Biochemist: Which surface does this nanobody cover on its target, a UTRA domain-containing protein from Hyphomicrobiales?

Target: MPVEIDRPVAGDEVVLLERTTPQRYREWLIALTGGIEGVPAEIRNRIPAPEEELKTLLARMLPGDELWLARSRRFEPTALIGNRGIAVVRNGHAVWYRIGMHH

Starting nanobody: QVQLVESGGGLVQAGGSLRLSCAASGRILETPIAAWFRQAPGKEREFVAAVFWSGTTSYADSVKGRFTISRDNAKNTVFLQMNSLKPEDTAVYYCAAYILEEDDRRVVAKFYWGQGTQVTVSS

Computed backbone of the complex, before any changes:
């Protein structure tokens, strides 16, 4: 059985931040990480392409769906509470969510 | 400041299993990237496995299907489950991680290596 990292959500479980693309999501994760220049090249070179990383989430999208950067509703990163991630949005509501960074 | 401490190595017969652990000590905000490497005597260090941000993994061809990397973010711990072990898996195994930590009200990212744990697979 594949590991389930995309979870169904009700629209009020996450806070939508902005519309995104797989490439912009990757750039956001890198920015949240503070850059990745300090990671050895032998690890950096193994990071999958953004679309490949998200392929199971993208496969859940229907025509008219959007991708949005999102965060958990309960969110206090200095207290290690919450997460940031990417949502599939359908008719203005989040329906699937993948955590990109825990806090 | 931060230290990575490996455990779980040892001697095992071919076909056996071991689970390596790598615990991060210190004040950690997040571990967006973690990896395992290994080095056999007389050989260069080689990549074994990595896990990235959302849980996406990558493996060296020589270990695919036999080894599984995983991470428990709540415990700041990275694991390597090694099944169907072979004599050629004998090596010192190192964990490595890119860690976000708070330093004087700033978030800094630094890359750390553990000291290694010996895995010996006998035939």
């Amino acid at each position: 059985m594949p590991v389930e990292i995309d979870r169904p959500v009700a629209g009020d479980e996450v806070v939508l931040l902005e519309r995104t693309t797989p490439q912009r999501y990757r750039e956001w994760l890198i920015a949240l990480t503070g850059g990745i220049e300090g990671v050895p090249a032998e690890i950096r070179n193994r990071i999958p392409a953004p679309e490949e990383e998200l392929k199971t989430l993208l496969a859940r999208m229907l025509p008219g769906d959007e991708l949005w950067l999102a965060r958990s509703r309960r969110f206090e990163p200095t207290a290690l509470i919450g997460n940031r991630g990417i949502a599939v949005v359908r008719n203005g509501h989040a329906v699937w969510y993948r955590i990109g960074m825990h806090h | 400041q931060v230290q990575l401490v490996e455990s779980g190595g040892g001697l095992v017969q071919a076909g056996g299993s071991l689970r390596l652990s790598c615990a991060a000590s210190g004040r950690i905000l997040e571990t967006p990237i973690a990896a395992w490497f290994r080095q056999a005597p007389g050989k260069e260090r080689e990549f074994v496995a990595a896990v990235f941000w959302s849980g996406t993994t990558s493996y060296a061809d020589s270990v695919k299907g036999r080894f599984t990397i995983s991470r428990d973010n709540a415990k700041n711990t990275v694991f390597l489950q090694m099944n169907s072990l072979k004599p050629e898996d004998t090596a010192v195994y190192y964990c490595a991680a890119y860690i976000l930590e708070e330093d004087d009200r700033r978030v800094v990212a630094k890359f750390y290596w553990g000291q290694g744990t010996q895995v010996t697979v006998s035939s």

Structural biologist: A largely hydrophobic patch of helices and loops, beside a strand. Numbering is sequential along each chain, not an antibody scheme. All structures and binding effects here come from computation, not measurement.

Biochemist: What does Glu30Leu + Tyr59Asp + Tyr98Phe do to the nanobody?

Structural biologist: It is computed to be neutral. Leu30 keeps glutamate's contacts with target Met101 and His102. In CDR3, Phe98 retains target Ile36 and Val39 but, lacking the hydroxyl, loses the hydrogen bond to the Gly35 backbone. That bond appears dispensable. The start remains the baseline.

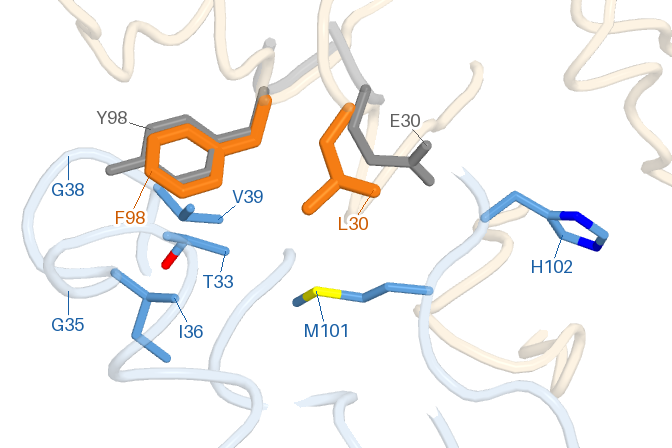
Tyr98Phe and Glu30Leu near target Ile36, Val39 and Met101, with old side chains gray, new ones orange and target residues blue. In every panel, a dashed line is a polar contact in that particular model; the text goes by what most predictions agree on, which may be fewer bonds.

Biochemist: And Ile28Val + Leu29Trp + Ser58Tyr?

Structural biologist: That is computed to be strongly unfavorable. In CDR1, Trp29 reaches beyond target Leu80 to Pro77, Thr78 and His103, while Tyr58 meets target Arg46. Binder Trp53 loses its hydrogen bond to target Thr33, but so it does in the neutral round, leaving the penalty unexplained.

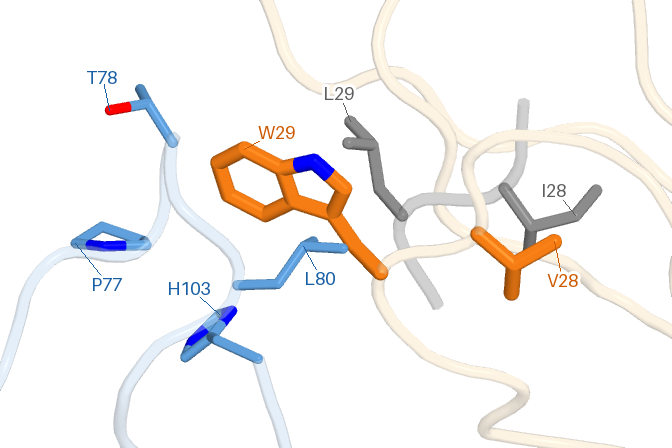
Leu29Trp and Ile28Val with target Pro77, Thr78, Leu80 and His103.

Biochemist: What about Phe52Asp alone?

Structural biologist: It is computed to be very unfavorable, with no reliable binding arrangement. This CDR2 ring normally rests against target Ile43, Arg46, Ile47 and Pro48. A short carboxylate probably cannot cover that greasy surface, even with an arginine nearby.

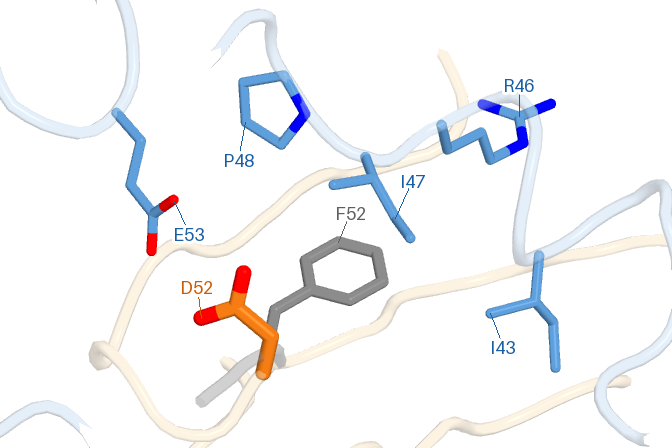
Phe52Asp overlaid on the earlier pose, with target Ile43, Arg46, Ile47 and Pro48.

Biochemist: How does Ser54Leu + Gly55Trp + Ser58Glu fare?

Structural biologist: The combination is computed to be favorable and becomes the baseline. Where Ser54 touched only target Gly100, leucine spans Ile99 through His102. Trp55, replacing a glycine without steady contacts, lies against target Ile5 and Arg98 and hydrogen-bonds to the Ile99 backbone. Glu58 meets target Pro48. CDR2 plausibly gains by covering the strand, though no substitution is isolated.

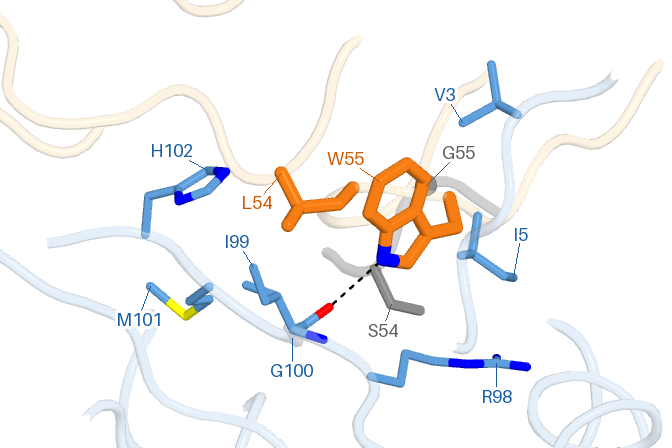
Ser54Leu and Gly55Trp with target Ile5 and Arg98 through His102.

Biochemist: What happens with Tyr98Trp?

Structural biologist: Computed binding is essentially unchanged, so tyrosine stays. The indole hydrogen-bonds to the backbones of target Thr33 and Gly35 and keeps Gly38 and Val39, but gives up Ile36, apparently an even trade.

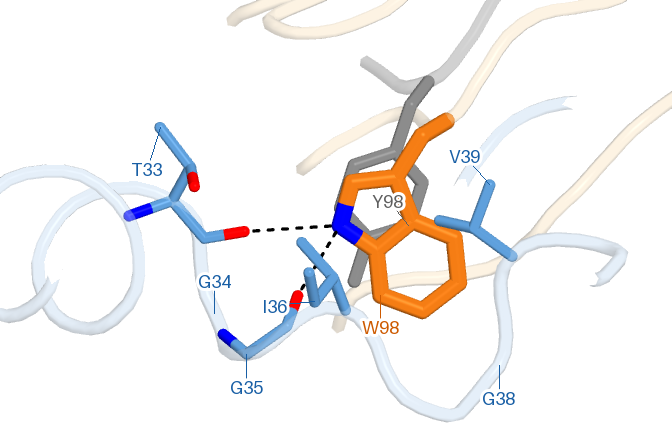
Tyr98Trp with target Thr33, Gly35, Gly38 and Val39.

Biochemist: And Ala35Asp + Glu58Met + Tyr98Val?

Structural biologist: Together they are computed to be highly unfavorable, and the complex cannot be placed with confidence. Binder Ala35 sits against target Ile43, so burying a charge there is a plausible cause, though the other substitutions may contribute.

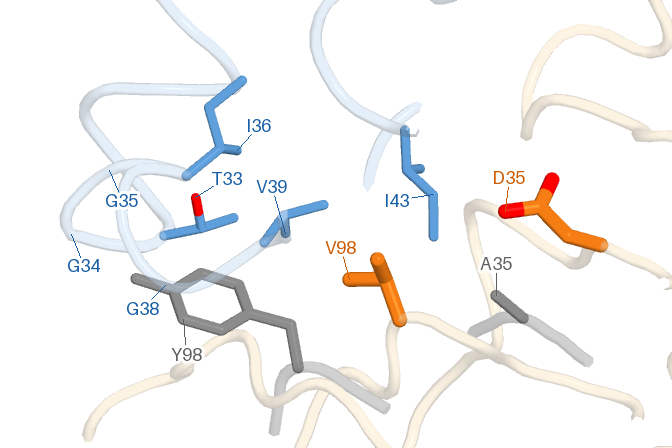
Tyr98Val and Ala35Asp with target Ile36, Val39 and Ile43.

Biochemist: What of Leu29Pro + Leu100Tyr + Phe111Val?

Structural biologist: This round is computed to be unfavorable. Binder position 29 has no steady contact either way. Tyr100 gains a hydrogen bond to the target Gly35 backbone as binder Tyr98 loses its own. Phe111 covered target Val39, Pro40 and Ile43, whereas valine only grazes Gly38 and Pro40, probably leaving hydrophobic surface bare.

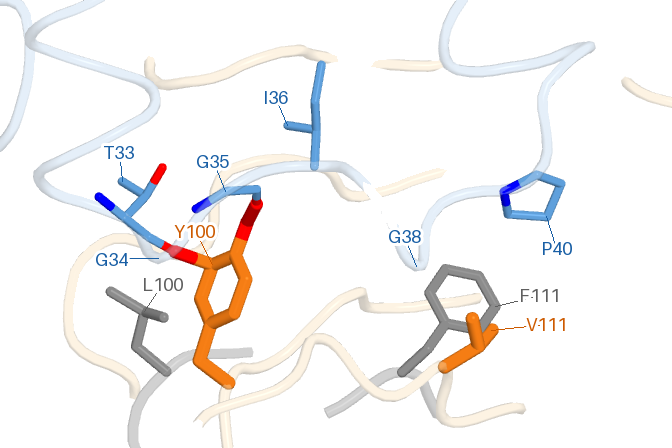
Leu100Tyr and Phe111Val near target Gly35 and Pro40, with the old binder overlaid on the new pose.

Biochemist: How about Ile33Leu + Ala35Gly + Phe52Lys?

Structural biologist: The set is computed to be severely unfavorable and yields no trustworthy pose. Binder Ala35 and Phe52 both touched target Ile43. Glycine removes a methyl group, and lysine puts positive charge near target Arg46. This fits a need for the ring without isolating it.

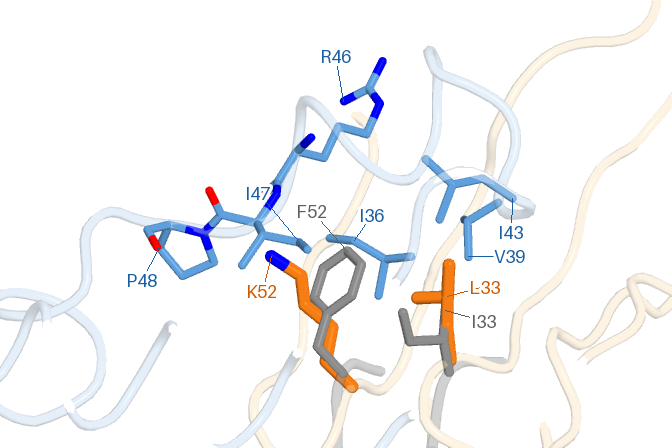
Phe52Lys and Ile33Leu overlaid on the earlier pose, with target Val39, Ile43 and Arg46.

Biochemist: What comes of Pro32Leu + Trp55Gly + Glu58Ser?

Structural biologist: The result is computed to be unfavorable. Gly55 gives up tryptophan's hold on target Ile5, Arg98 and Ile99. Leu32 only brushes target Thr33, and binder Trp53 loses several contacts. Ser58 gains a hydrogen bond to target Arg46, apparently too little compensation.

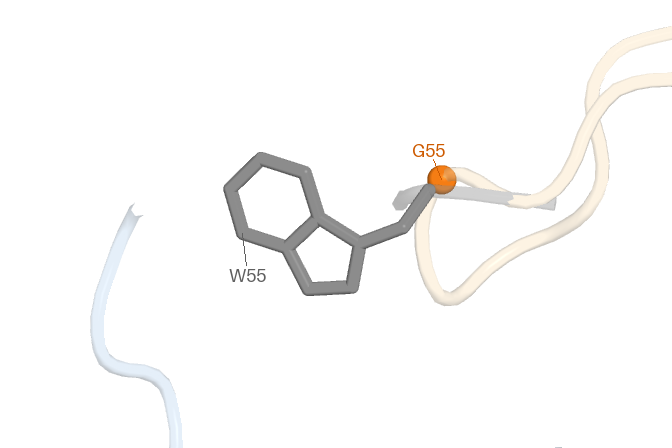
Trp55Gly, with the old binder overlaid on the new pose and no target residue close enough to draw.

Biochemist: And Pro32Thr + Trp53Ile + Glu58Lys?

Structural biologist: Those are computed to be markedly unfavorable. Binder Trp53 touched target Arg26, Leu29, Ile30 and Ile47 and hydrogen-bonded to Thr33; isoleucine keeps only Leu29. Binder Thr32 scarcely reaches Thr33, and binder Leu54 loses part of the strand. Removing the broad indole is the likeliest cause.

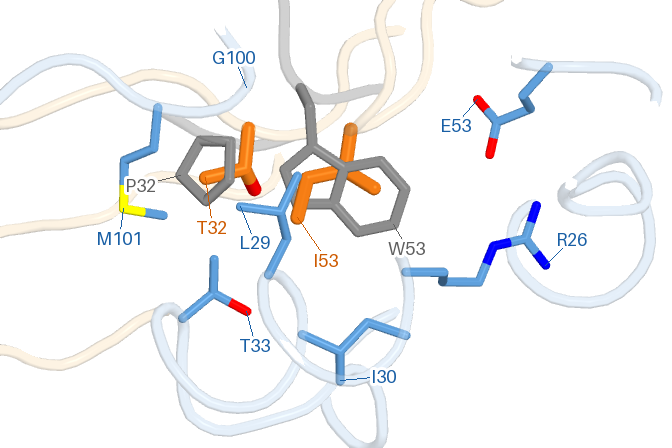
Trp53Ile and Pro32Thr with target Arg26, Leu29, Ile30 and Thr33.

Biochemist: What does Arg106Gly do?

Structural biologist: It is computed to be favorable and joins the baseline. Neither residue at this CDR3 position steadily touches the target, so contacts offer no explanation. Altered loop flexibility or charge is possible.

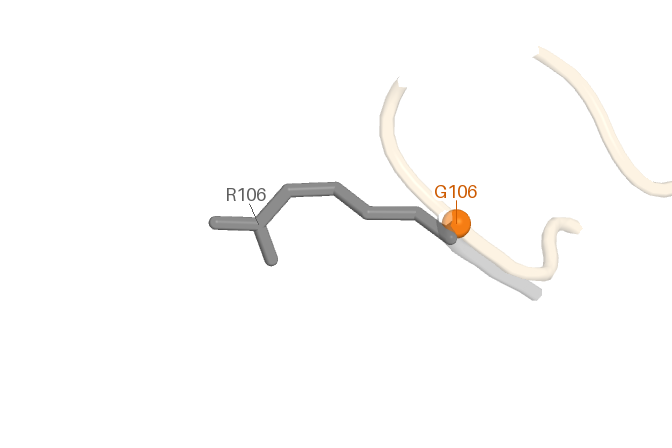
Arg106Gly, with no target residue close enough to draw.

Biochemist: How does Ile33Met + Leu54Asn + Trp55His turn out?

Structural biologist: It is computed to be heavily unfavorable, with no dependable pose. Smaller, more polar residues at binder positions 54 and 55 may cover the target strand poorly. Methionine could also crowd target Ile36, Val39 and Ile43, which binder Ile33 only skimmed.

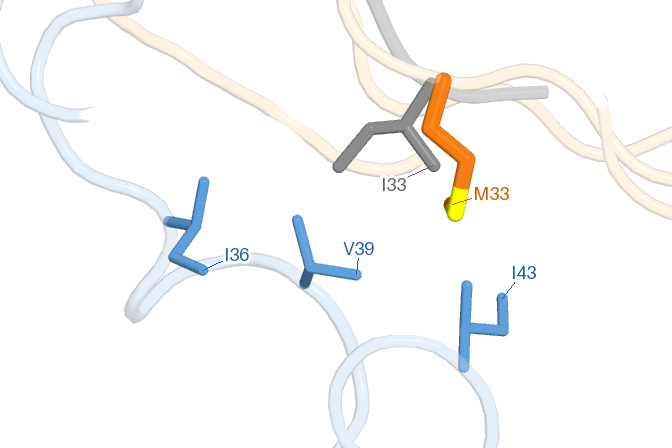
Ile33Met overlaid on the earlier pose, with target Ile36, Val39 and Ile43.

Biochemist: What about Glu58Lys + Tyr98Asp + Ala109Asn?

Structural biologist: This is computed to be neutral, and the baseline stands. Of tyrosine's target contacts, Asp98 keeps only Val39. Asn109, however, hydrogen-bonds to the target Thr33 backbone and touches Gly34, perhaps compensating. Lys58 rests on target Pro48, with the charge reversal apparently tolerated.

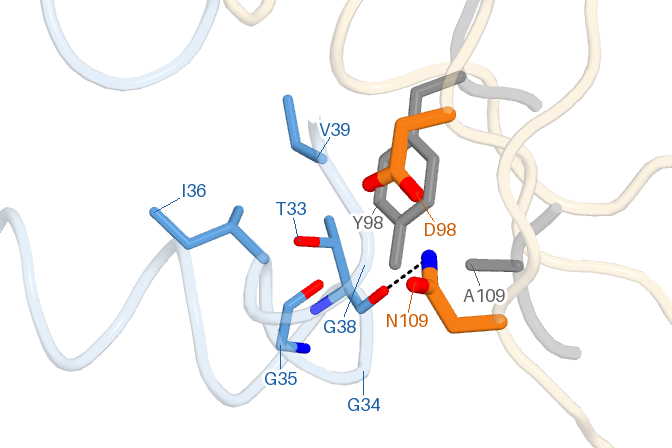
Tyr98Asp and Ala109Asn with target Thr33, Gly34 and Val39.

Biochemist: And Glu58Leu + Tyr98Gly + Ala109Val?

Structural biologist: That trio is computed to be strongly unfavorable. Leu58 meets target Arg46 and Val109 meets target Thr33, but Gly98 has no lasting contact. Every position-98 residue in a tolerated design touches target Val39, so leaving it uncovered may be costly.

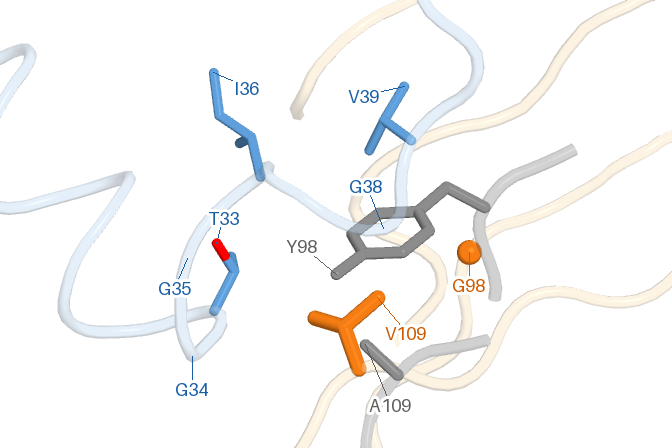
Tyr98Gly and Ala109Val with target Thr33, Ile36 and Val39.

Biochemist: What follows from Glu30Ser + Tyr98Leu + Val107Arg?

Structural biologist: These are computed to be favorable, and all enter the baseline. Leu98 keeps target Ile36 and Val39 without tyrosine's hydrogen bond. Binder Ala109 gains target Gly34, and binder Phe111 gains target Gly38. Ser30 lets go of target Met101, and Arg107 makes no steady contact. CDR3 may settle closer around leucine, but the credit cannot be divided.

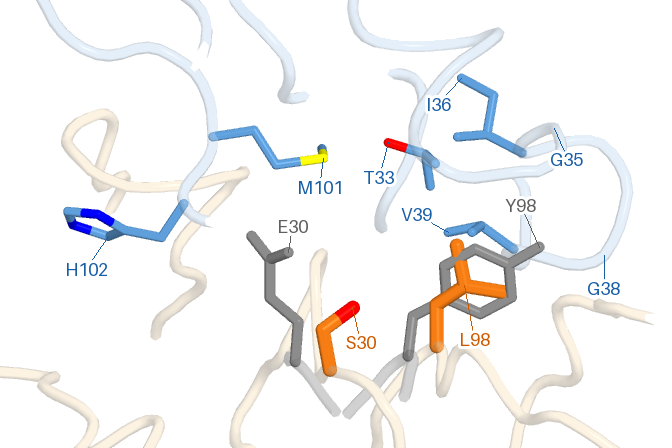
Tyr98Leu and Glu30Ser with target Ile36, Val39 and Met101.

Biochemist: And Leu54Ser + Trp55Gly + Glu58Ser?

Structural biologist: Restoring these starting residues is computed to be unfavorable. Ser54 hydrogen-bonds to the target backbone at Ile99 and Gly100, and Ser58 to target Arg46. Yet leucine's contacts with target Met101 and His102 go, as do all of tryptophan's. Nonpolar coverage seems worth more here than the added hydrogen bonds.

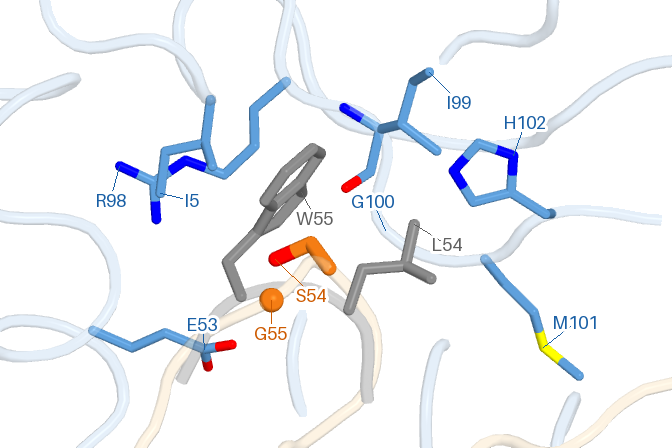
Leu54Ser and Trp55Gly with target Ile5 and Arg98 through His102.

Biochemist: Which design is best overall?

Structural biologist: The one carrying Glu30Ser + Ser54Leu + Gly55Trp + Ser58Glu + Tyr98Leu + Arg106Gly + Val107Arg. It is predicted to bind far better than the start, with a confidently modelled interface.

Final nanobody: QVQLVESGGGLVQAGGSLRLSCAASGRILSTPIAAWFRQAPGKEREFVAAVFWLWTTEYADSVKGRFTISRDNAKNTVFLQMNSLKPEDTAVYYCAALILEEDDRGRVAKFYWGQGTQVTVSS

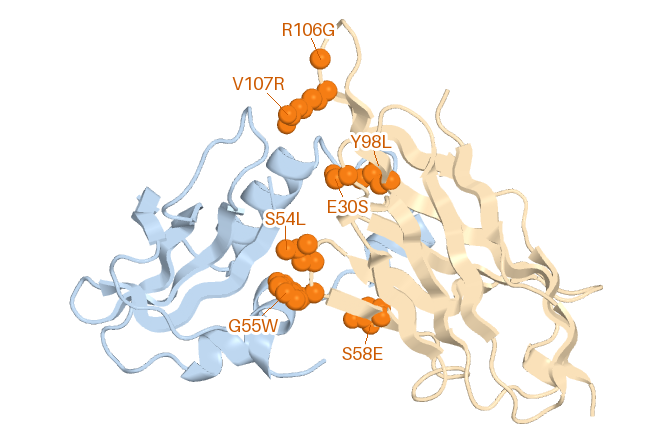
The final complex, with the target pale blue, the binder pale orange and side chains differing from the start as orange spheres.

Biochemist: So what does this target want?

Structural biologist: The predictions favor broad hydrophobic coverage led by CDR2: Phe52 over target Ile43, Arg46 and Ile47, Trp53 against the helix bearing Leu29 and Thr33, and Leu54 with Trp55 along the strand. In CDR3, they favor a side chain at 98 that reaches target Val39, with leucine in the best design, and a large ring at 111. Binder position 35 appears best kept small and nonpolar, while 58 tolerates either charge.

They disfavor charge at 52 and, less certainly because the substitutions come in groups, charge at 35, glycine at 55 or 98, and shrinking 53 or 111. Extra hydrogen bonds are not predicted to make up reliably for lost packing.